The site on this DUF5405 family protein from Serratia posed a problem of mixed chemistry. Its strands exposed nonpolar side chains beside backbone groups able to form hydrogen bonds, with acidic and basic residues close by. An antibody Fv had to cover the nonpolar surface while supplying partners for the polar groups it shielded from water.

Target sequence: MSYFARTAQGVACYRVDGRYLVTVKEKTYTLHEIRQAEMENVVVIALYSDPLELVSDLINHSLRRKKVNDIAGLIEETQRLANLCRSFIDGGKRAD

Starting Fv: VH: EVQLVESGGGLVKPGGSLKLSCAASGFTFGDYNMSWVRQTPEKRLEWVAMILVSKGRKYYPDSVKGRFTISRDNAKNTLYLQMSSLRSEDTAMYYCARIDDNNELAYWGQGTLVTVSS VL: DIQMTQSPASQSASLGESVTITCLASQTILSQLAWYQQKPGKSPQLLIYAASKLADGVPSRFSGSGSGTKFSFKISSLQAEDFVSYYCQQSFDIPWTFGGGTKLEIK

Predicted starting complex, target first:
Amino acid sequence: MSYFARTAQGVACYRVDGRYLVTVKEKTYTLHEIRQAEMENVVVIALYSDPLELVSDLINHSLRRKKVNDIAGLIEETQRLANLCRSFIDGGKRAD
Amino acid sequence: EVQLVESGGGLVKPGGSLKLSCAASGFTFGDYNMSWVRQTPEKRLEWVAMILVSKGRKYYPDSVKGRFTISRDNAKNTLYLQMSSLRSEDTAMYYCARIDDNNELAYWGQGTLVTVSS
Amino acid sequence: DIQMTQSPASQSASLGESVTITCLASQTILSQLAWYQQKPGKSPQLLIYAASKLADGVPSRFSGSGSGTKFSFKISSLQAEDFVSYYCQQSFDIPWTFGGGTKLEIK
Repeated sequence: MSYFARTAQGVACYRVDGRYLVTVKEKTYTLHEIRQAEMENVVVIALYSDPLELVSDLINHSLRRKKVNDIAGLIEETQRLANLCRSFIDGGKRAD
Repeated sequence: EVQLVESGGGLVKPGGSLKLSCAASGFTFGDYNMSWVRQTPEKRLEWVAMILVSKGRKYYPDSVKGRFTISRDNAKNTLYLQMSSLRSEDTAMYYCARIDDNNELAYWGQGTLVTVSS
Repeated sequence: DIQMTQSPASQSASLGESVTITCLASQTILSQLAWYQQKPGKSPQLLIYAASKLADGVPSRFSGSGSGTKFSFKISSLQAEDFVSYYCQQSFDIPWTFGGGTKLEIK
């Protein structure tokens, strides 16, 4: 499940799959891993100018952590995680 | 025991260049993200570069972007900072630091002094 | 960029007293804050990470608390060696930024 919020300063924050936090500042996307269940402890993984590169790294990180080991599982998990990331991808690319 | 030893600092004129080195020992160097942090004469600390293990990604603040390049040689256990187009405001003690698992700067070198003056 | 406002810039205290130093972040940094001690002529040394976790070997008289935008660092029962400088630093977003520092002086 992914959740969207904004800080008081207007920085967009997206929680993805209970394990990742994505923040969006202008044209920069930051990927964090959530280290504790209380989610006050995150660590930055990387910054990206291309959000699709972030999504690719998020998916790869999750696949390694979950030890996905067959093609059906790879397809299912990749689609699930990509759909969870749609909100910050579509929000970042939408011309309203 | 983790050790980080910086070298290569010195006096340089504005517009000049320097390359700093940081020799690492006591840990598996290639497994850690690394950073350079500087301390100005006014005692302010400024982060100036980071290099990730993952894909060798490099990040800089705007104050040094385009002028400084962080790099590493894992075979030599050495971190580098190539500085060019130096300005007087780049005068500082430059520290090498290891980035640990919670993105904390747990180990710092002793520093190498860079003075940019006419 | 996330600005870290550290206060006070300097603080006087006596041996055995307690002091509290504050850092305010210009936006939420969750718990991604570290505290460093710096003795004269030495490099900074990590004391606290993740806002409240003591680094290895750090005495229990040092503590940290807070999350979001307001963070506190406390030294209980001040010792002579504690009258040095302290810095906070956020690691939530790049560029990583430091507070302006606090110099603790013996009264």

All structures and changes in binding described here were computational predictions, and none was measured at the bench. Residues are numbered sequentially along each chain, without an antibody numbering scheme. Each mutant was compared with its parent, the best design up to that point.

## Mutant 1: light-chain K53→R and S91→Y

Both original residues lay at the fringe of the contact, light-chain K53 grazing target Q36 and N41, and light-chain S91 grazing target V44. The mutant ranked far worse than the starting design, which remained the parent. It could not be placed reliably on the target. Arginine preserved the charge whereas tyrosine added much bulk, so crowding at position 91 was plausible, but the two effects were not separated.

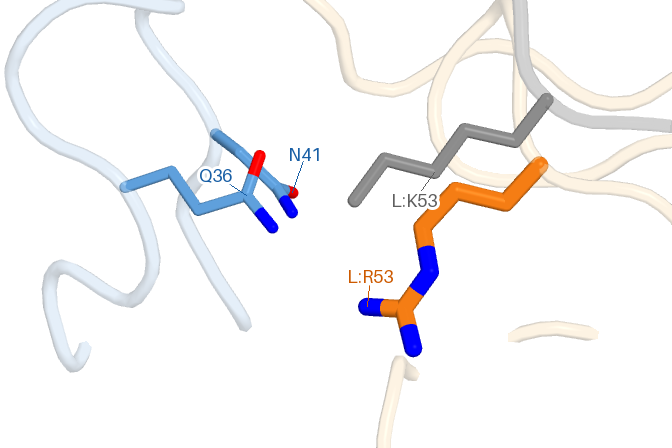
Light-chain K53→R is shown with the old side chain in gray, the new one in orange, and target Q36 and N41 in blue. These views use one predicted model apiece and draw its polar contacts as dashes; the text follows the consensus of the predictions, so the two can differ.

## Mutant 2: heavy-chain S54→K and light-chain L30→F

Heavy-chain S54 had no consistent partner, while light-chain L30 rested against target V42. Together, the changes were expected to enhance affinity, and this mutant became the parent.

Light-chain F30 kept the contact with target V42 and also reached L21 and E40. Heavy-chain K54 lay near target R64, a normally unfavorable pairing of like charges. Broader packing by the aromatic ring was therefore the more natural explanation, although neither change was tested alone.

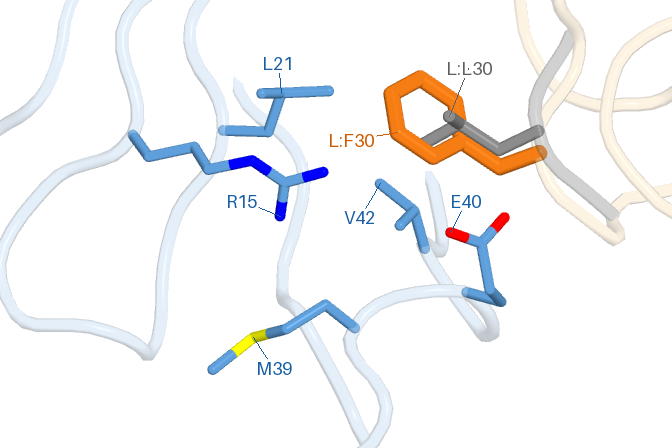
Light-chain L30→F is shown with target R15, L21, M39, E40 and V42.

## Mutant 3: light-chain S91→Y and D93→Y

Two tyrosines entered CDR-L3, where S91 lightly touched target V44 and D93 formed a salt bridge with target K25. The pair was predicted to be strongly deleterious and was discarded. No dependable model of the complex emerged. Loss of the charge pair may have contributed, but S91→Y had now appeared in two poor mutants and was also suspect.

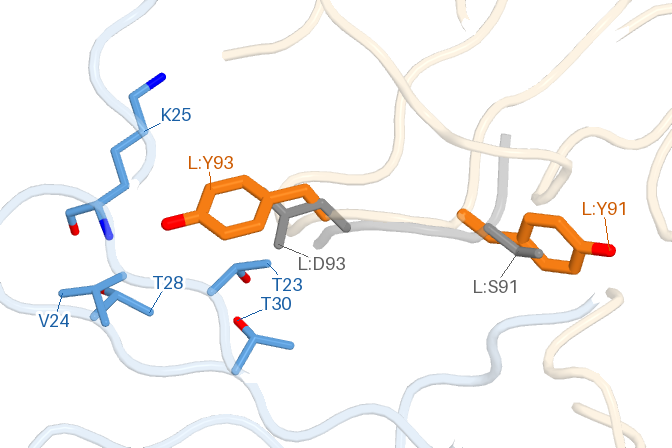
Light-chain S91→Y and D93→Y appear with target T23, K25, T28 and T30.

## Mutant 4: heavy-chain N103→Y

In CDR-H3, N103 lay against target V43 and hydrogen-bonded to the backbone of target V44. Tyrosine was expected to reduce affinity sharply, so the parent was kept. The mutant's position on the target was uncertain. A short amide can approach a strand closely, and the much larger ring probably could not fit the same space.

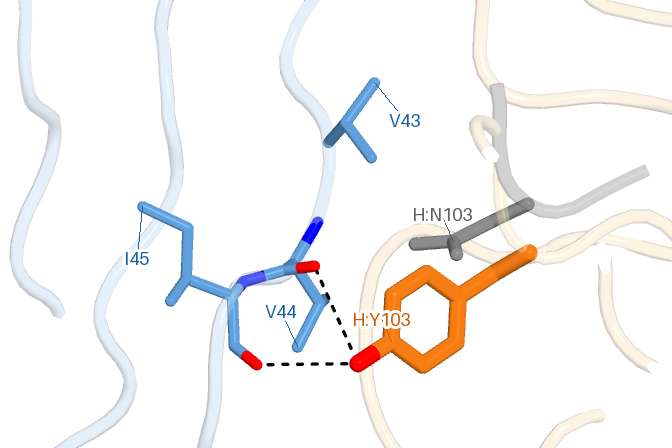
Heavy-chain N103→Y is shown beside target V43, V44 and I45.

## Mutant 5: heavy-chain L52→K and Y59→R

Heavy-chain L52 contacted target A46, and heavy-chain Y59 both packed against target L47 and hydrogen-bonded to its backbone. With two basic residues in their place, the mutant ranked far worse and was dropped. It gave no trustworthy binding geometry. Burying charges against nonpolar side chains carries a desolvation cost, which could have applied to either change.

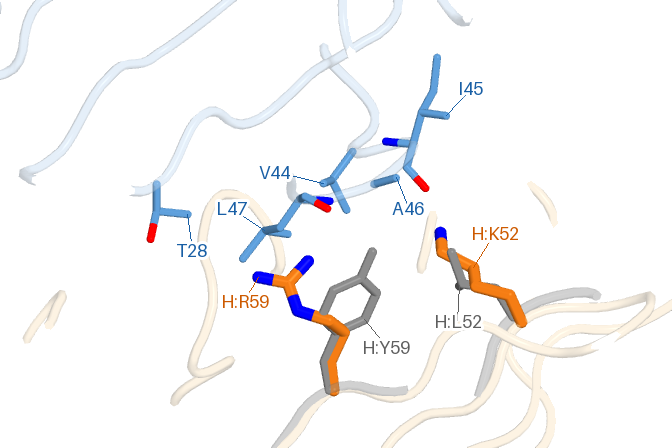
Heavy-chain L52→K and Y59→R are overlaid on the parent's pose near target V44, A46 and L47.

## Mutant 6: light-chain K53→L and S91→G

These changes removed the charge of light-chain K53, near target Q36 and N41, and the side chain of light-chain S91, near target V44. A large reduction in affinity was expected, and neither was retained. The complex was poorly defined, and the faint original contacts did not explain so large an effect. Glycine may have loosened CDR-L3, or leucine may have suited its polar neighbors badly.

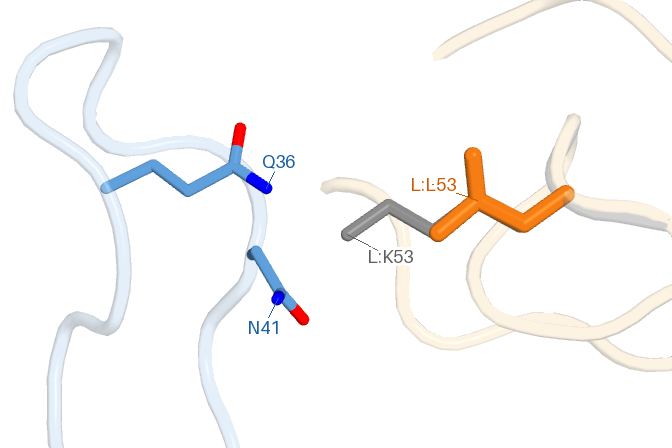
Light-chain K53→L is superimposed on the parent's pose beside target Q36 and N41.

## Mutant 7: light-chain F30→S and K53→R

Light-chain F30 covered target L21, E40 and V42, whereas light-chain K53 only brushed target Q36 and N41. This combination was predicted to be highly deleterious, and the parent stood. No reliable placement was found. Serine was presumably too small to replace the ring's packing, although K53→R, shared with mutant 1, could not be cleared.

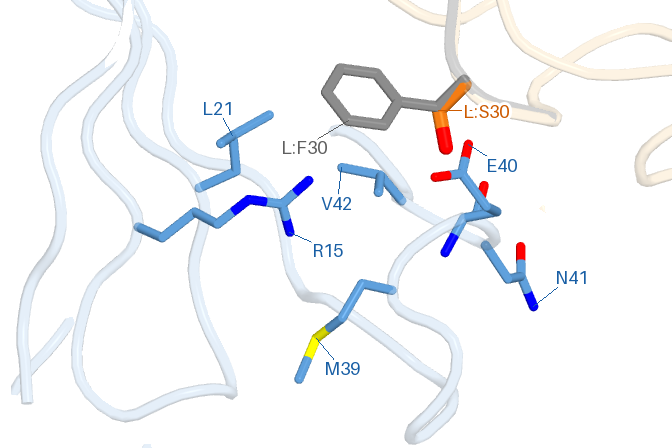
Light-chain F30→S is laid onto the parent's pose near target L21, E40 and V42.

## Mutant 8: light-chain F30→Y

This change added a hydroxyl to the ring lying over target L21, E40 and V42. It was predicted to be roughly neutral, and the parent kept its phenylalanine. Tyrosine touched the same residues, while light-chain T28 lost its contact with target T7. Taken with the leucine and serine variants, this suggested that the position favored a broad aromatic surface and gained little from a hydroxyl.

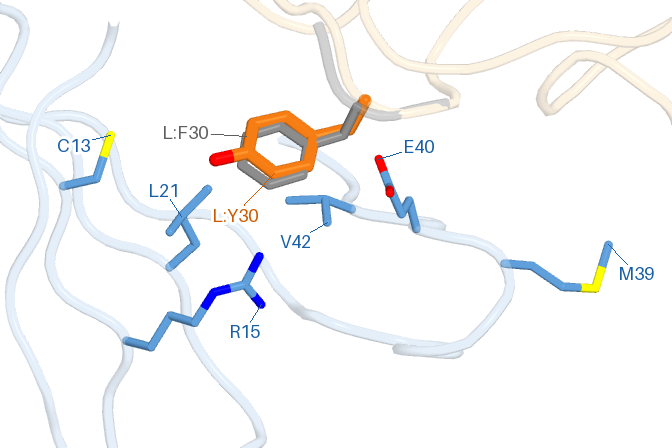
Light-chain F30→Y appears with target R15, L21, E40 and V42.

## Mutant 9: heavy-chain Y59→F

Heavy-chain Y59 met target L47 through both packing and a hydrogen bond to the backbone. Removing only its hydroxyl was expected to reduce affinity greatly, and tyrosine was retained. The mutant could not be positioned with confidence. Because phenylalanine preserved the ring, the result pointed to the hydrogen bond as an anchor. Its loss could also have contributed to the outcome of mutant 5.

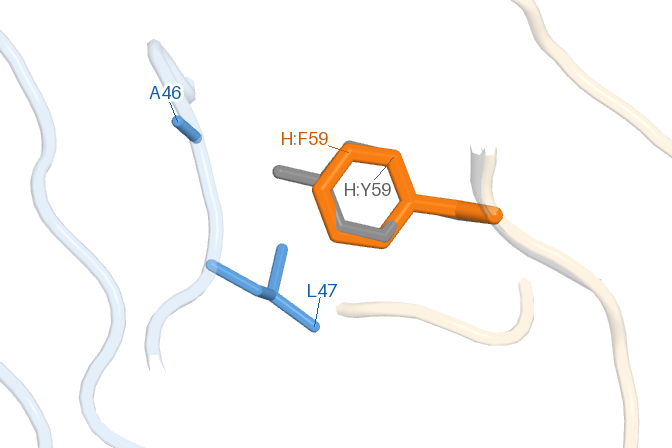
Heavy-chain Y59→F is overlaid on the parent's pose beside target A46 and L47.

## Mutant 10: heavy-chain Y59→R and light-chain Q27→F

Arginine replaced the heavy-chain tyrosine bonded to target L47, and phenylalanine replaced a light-chain glutamine that leaned on target Q9. The mutant ranked far worse and was set aside. Its binding mode was unresolved. Arginine can donate hydrogen bonds but probably could not reproduce tyrosine's geometry. Since losing Y59 might have been sufficient, little could be concluded about Q27→F.

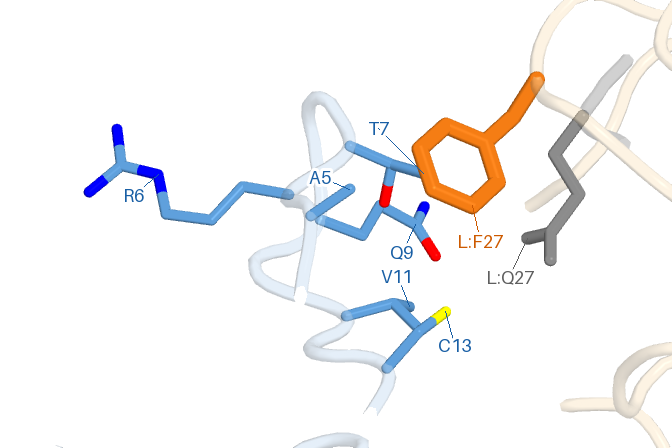
Light-chain Q27→F is shown with target T7, Q9 and V11.

## Mutant 11: heavy-chain D101→Y

Heavy-chain D101 hydrogen-bonded to target R35 through its own backbone. Tyrosine here was predicted to be strongly deleterious and was not carried forward.

The backbone bond survived, and the new ring packed against R35. Elsewhere, light-chain Q32 shifted its packing from target N41 to V43. These contacts did not readily explain the penalty. One possibility was that a negative charge near the arginine had been worth more than the added packing.

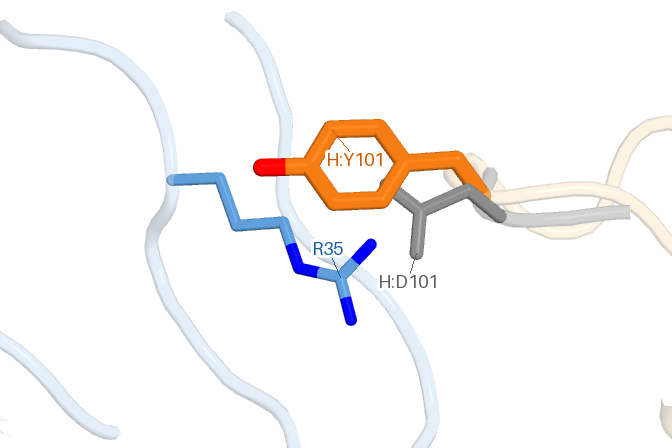
Heavy-chain D101→Y is shown beside target R35.

## Mutant 12: heavy-chain N102→A

Heavy-chain N102 formed a hydrogen bond with target N41. Trimming it to alanine was expected to reduce affinity substantially, leaving the parent in place. No convincing arrangement of the complex was obtained. A methyl group cannot hydrogen-bond, so the position appeared to need a polar group, more reach, or both.

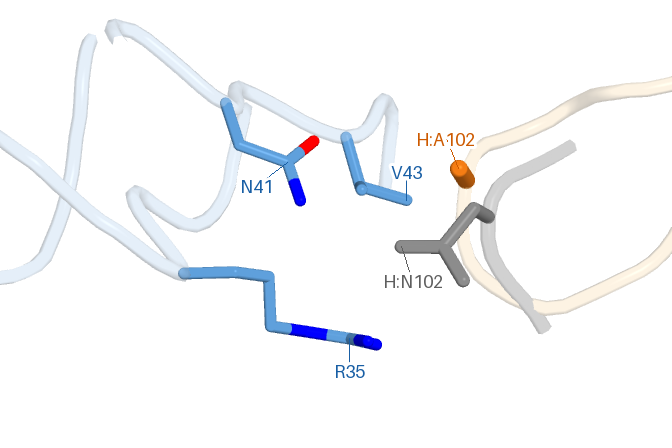
Heavy-chain N102→A appears with target R35, N41 and V43.

## Mutant 13: heavy-chain Y59→F and light-chain I94→Y

Heavy-chain Y59 and light-chain I94 converged on target L47. Changing both gave a mutant that ranked far worse and was rejected. Its contacts could not be assigned reliably. Y59→F had already been damaging alone, so the result showed only that a tyrosine supplied by the light chain did not compensate.

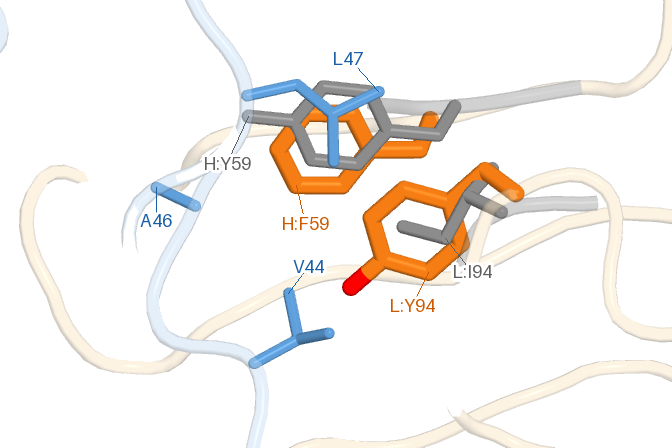
Heavy-chain Y59→F and light-chain I94→Y are shown with target V44, A46 and L47.

## Mutant 14: heavy-chain N102→D

The amide of heavy-chain N102, the partner of target N41, became a carboxylate of nearly the same size. The change was predicted to be beneficial, and the mutant became the new parent.

D102 formed a salt bridge with target R35 and packed against target V43. Aspartate probably helped by preserving the shape of asparagine while complementing a nearby positive charge, neither of which alanine could do. This also agreed with the proposed cost of removing the neighboring acid in mutant 11.

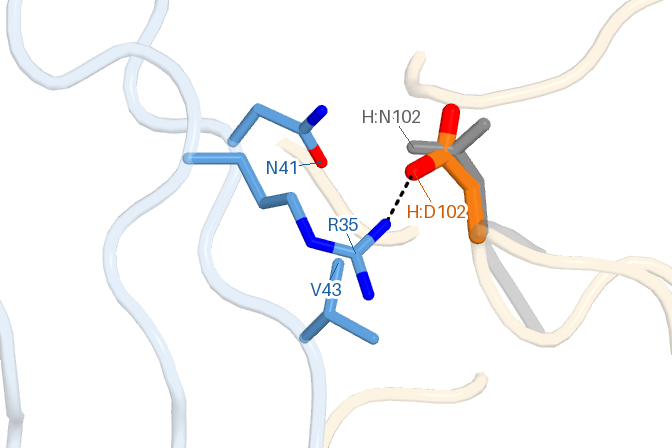
Heavy-chain N102→D appears with target R35, N41 and V43.

## Mutant 15: heavy-chain N103→Y

The change from mutant 4 was repeated beside the new aspartate, with heavy-chain N103 still touching target V43 and bonding to the backbone of V44. Again it ranked far worse, and asparagine stayed. The complex once more lacked a well-defined geometry. The same result in two backgrounds strengthened the inference that tyrosine was too bulky here.

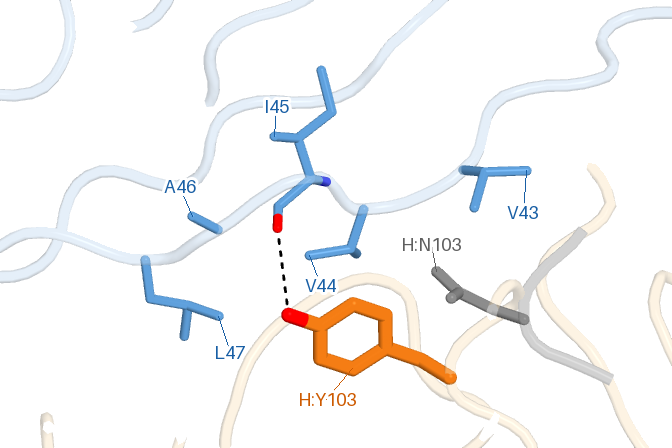
Heavy-chain N103→Y is shown along target V43 through L47.

## Mutant 16: heavy-chain L105→P

Heavy-chain L105 belonged to CDR-H3 but made no persistent contact with the target. Proline was expected to reduce affinity markedly, and the parent was unchanged. P105 likewise stayed clear of the target, yet light-chain Q32 lost both its hydrogen bond and its packing with target N41. Proline restricts the backbone, so an altered loop may have disturbed the adjacent light chain.

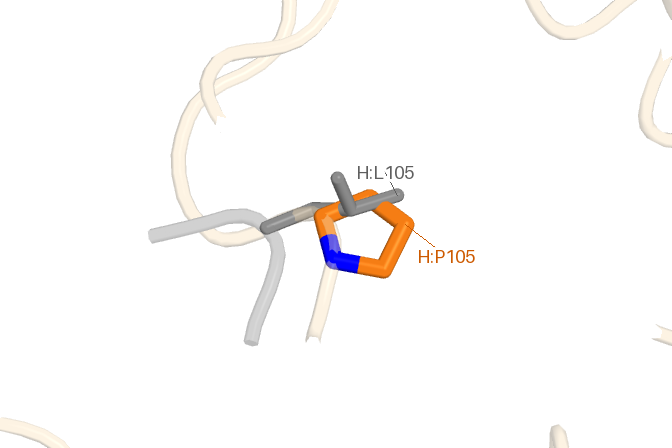
Heavy-chain L105→P is shown with no target residue near enough to be drawn.

## Mutant 17: heavy-chain L105→P and light-chain P95→S

The same heavy-chain proline was now combined with removal of a proline from CDR-L3. Neither original residue had a steady partner on the target. The double mutant ranked better, and both changes passed into the parent.

Neither new residue engaged the target, but their neighbors rearranged. Light-chain I94 gained packing against target V44 and A46, and heavy-chain N103 exchanged its hydrogen bond to the V44 backbone for packing against that residue. Light-chain Q32 stopped packing against target N41, and light-chain K53 lost a hydrogen bond to target Q36.

Comparison with mutant 16 showed that P95→S was favorable when P105 was present, although it was never tested alone. Perhaps a more flexible CDR-L3 let the two loops settle together over the nonpolar strand.

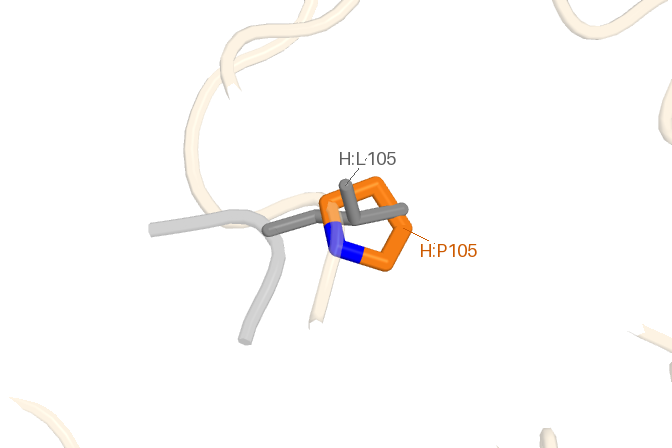
Heavy-chain L105→P is shown in the double mutant, with no target residue within drawing range.

## Mutant 18: light-chain Q32→M

Light-chain Q32 lay against target V42 and hydrogen-bonded to its backbone. Methionine was predicted to be severely deleterious and was not adopted. The mutant had no reliable placement on the target. Methionine is similar in length to glutamine but lacks the amide, so loss of hydrogen bonding was the likely cause.

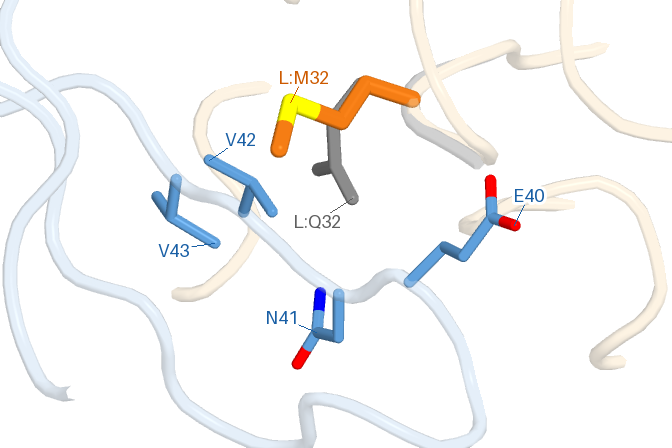
Light-chain Q32→M is laid onto the parent's pose near target E40, N41, V42 and V43.

## What the predictions favored

The best design overall was mutant 17, which carried heavy-chain S54→K, N102→D and L105→P with light-chain L30→F and P95→S. It ranked far better than the starting Fv, and its interface was predicted with confidence.

Final Fv: VH: EVQLVESGGGLVKPGGSLKLSCAASGFTFGDYNMSWVRQTPEKRLEWVAMILVKKGRKYYPDSVKGRFTISRDNAKNTLYLQMSSLRSEDTAMYYCARIDDDNEPAYWGQGTLVTVSS VL: DIQMTQSPASQSASLGESVTITCLASQTIFSQLAWYQQKPGKSPQLLIYAASKLADGVPSRFSGSGSGTKFSFKISSLQAEDFVSYYCQQSFDISWTFGGGTKLEIK

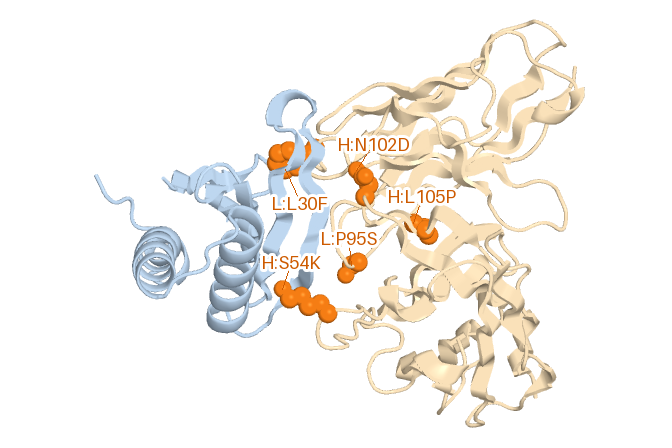
The whole final complex is shown with the target in pale blue, the binder in pale orange, and the side chains that differ from the start as orange spheres.

The predictions favored a binder that hydrogen-bonded to the target's backbone while covering the adjacent side chains. The clearest anchors were heavy-chain Y59 on target L47 and light-chain Q32 on target V42, where even similarly sized nonpolar replacements fared badly. Light-chain S31, which was never varied, added bonds to the backbone of target M39 and E40.

Around these anchors, the preferred designs placed an aromatic ring at light-chain position 30, over target L21, E40 and V42. Light-chain F92 covered target L21 and H32, light-chain I94 spanned target V44, A46 and L47, and heavy-chain L52 met target A46. Heavy-chain position 103 seemed to need a compact side chain more than a particular hydrogen bond.

Complementary charge also appeared useful. Heavy-chain K54, K55 and R57 all paired with target D57 in the final model, with R57 also reaching target E53. Aspartates were favored at heavy-chain positions 101 and 102, near target R35, although the D102 salt bridge was not among the final contacts.

The predictions argued against stripping the polar groups from the anchors, placing tyrosine at heavy-chain 101 or 103, shortening heavy-chain 102 to alanine, or introducing heavy-chain P105 without light-chain S95. They also favored leaving light-chain K53 and S91 alone, though those positions were only ever changed in double mutants.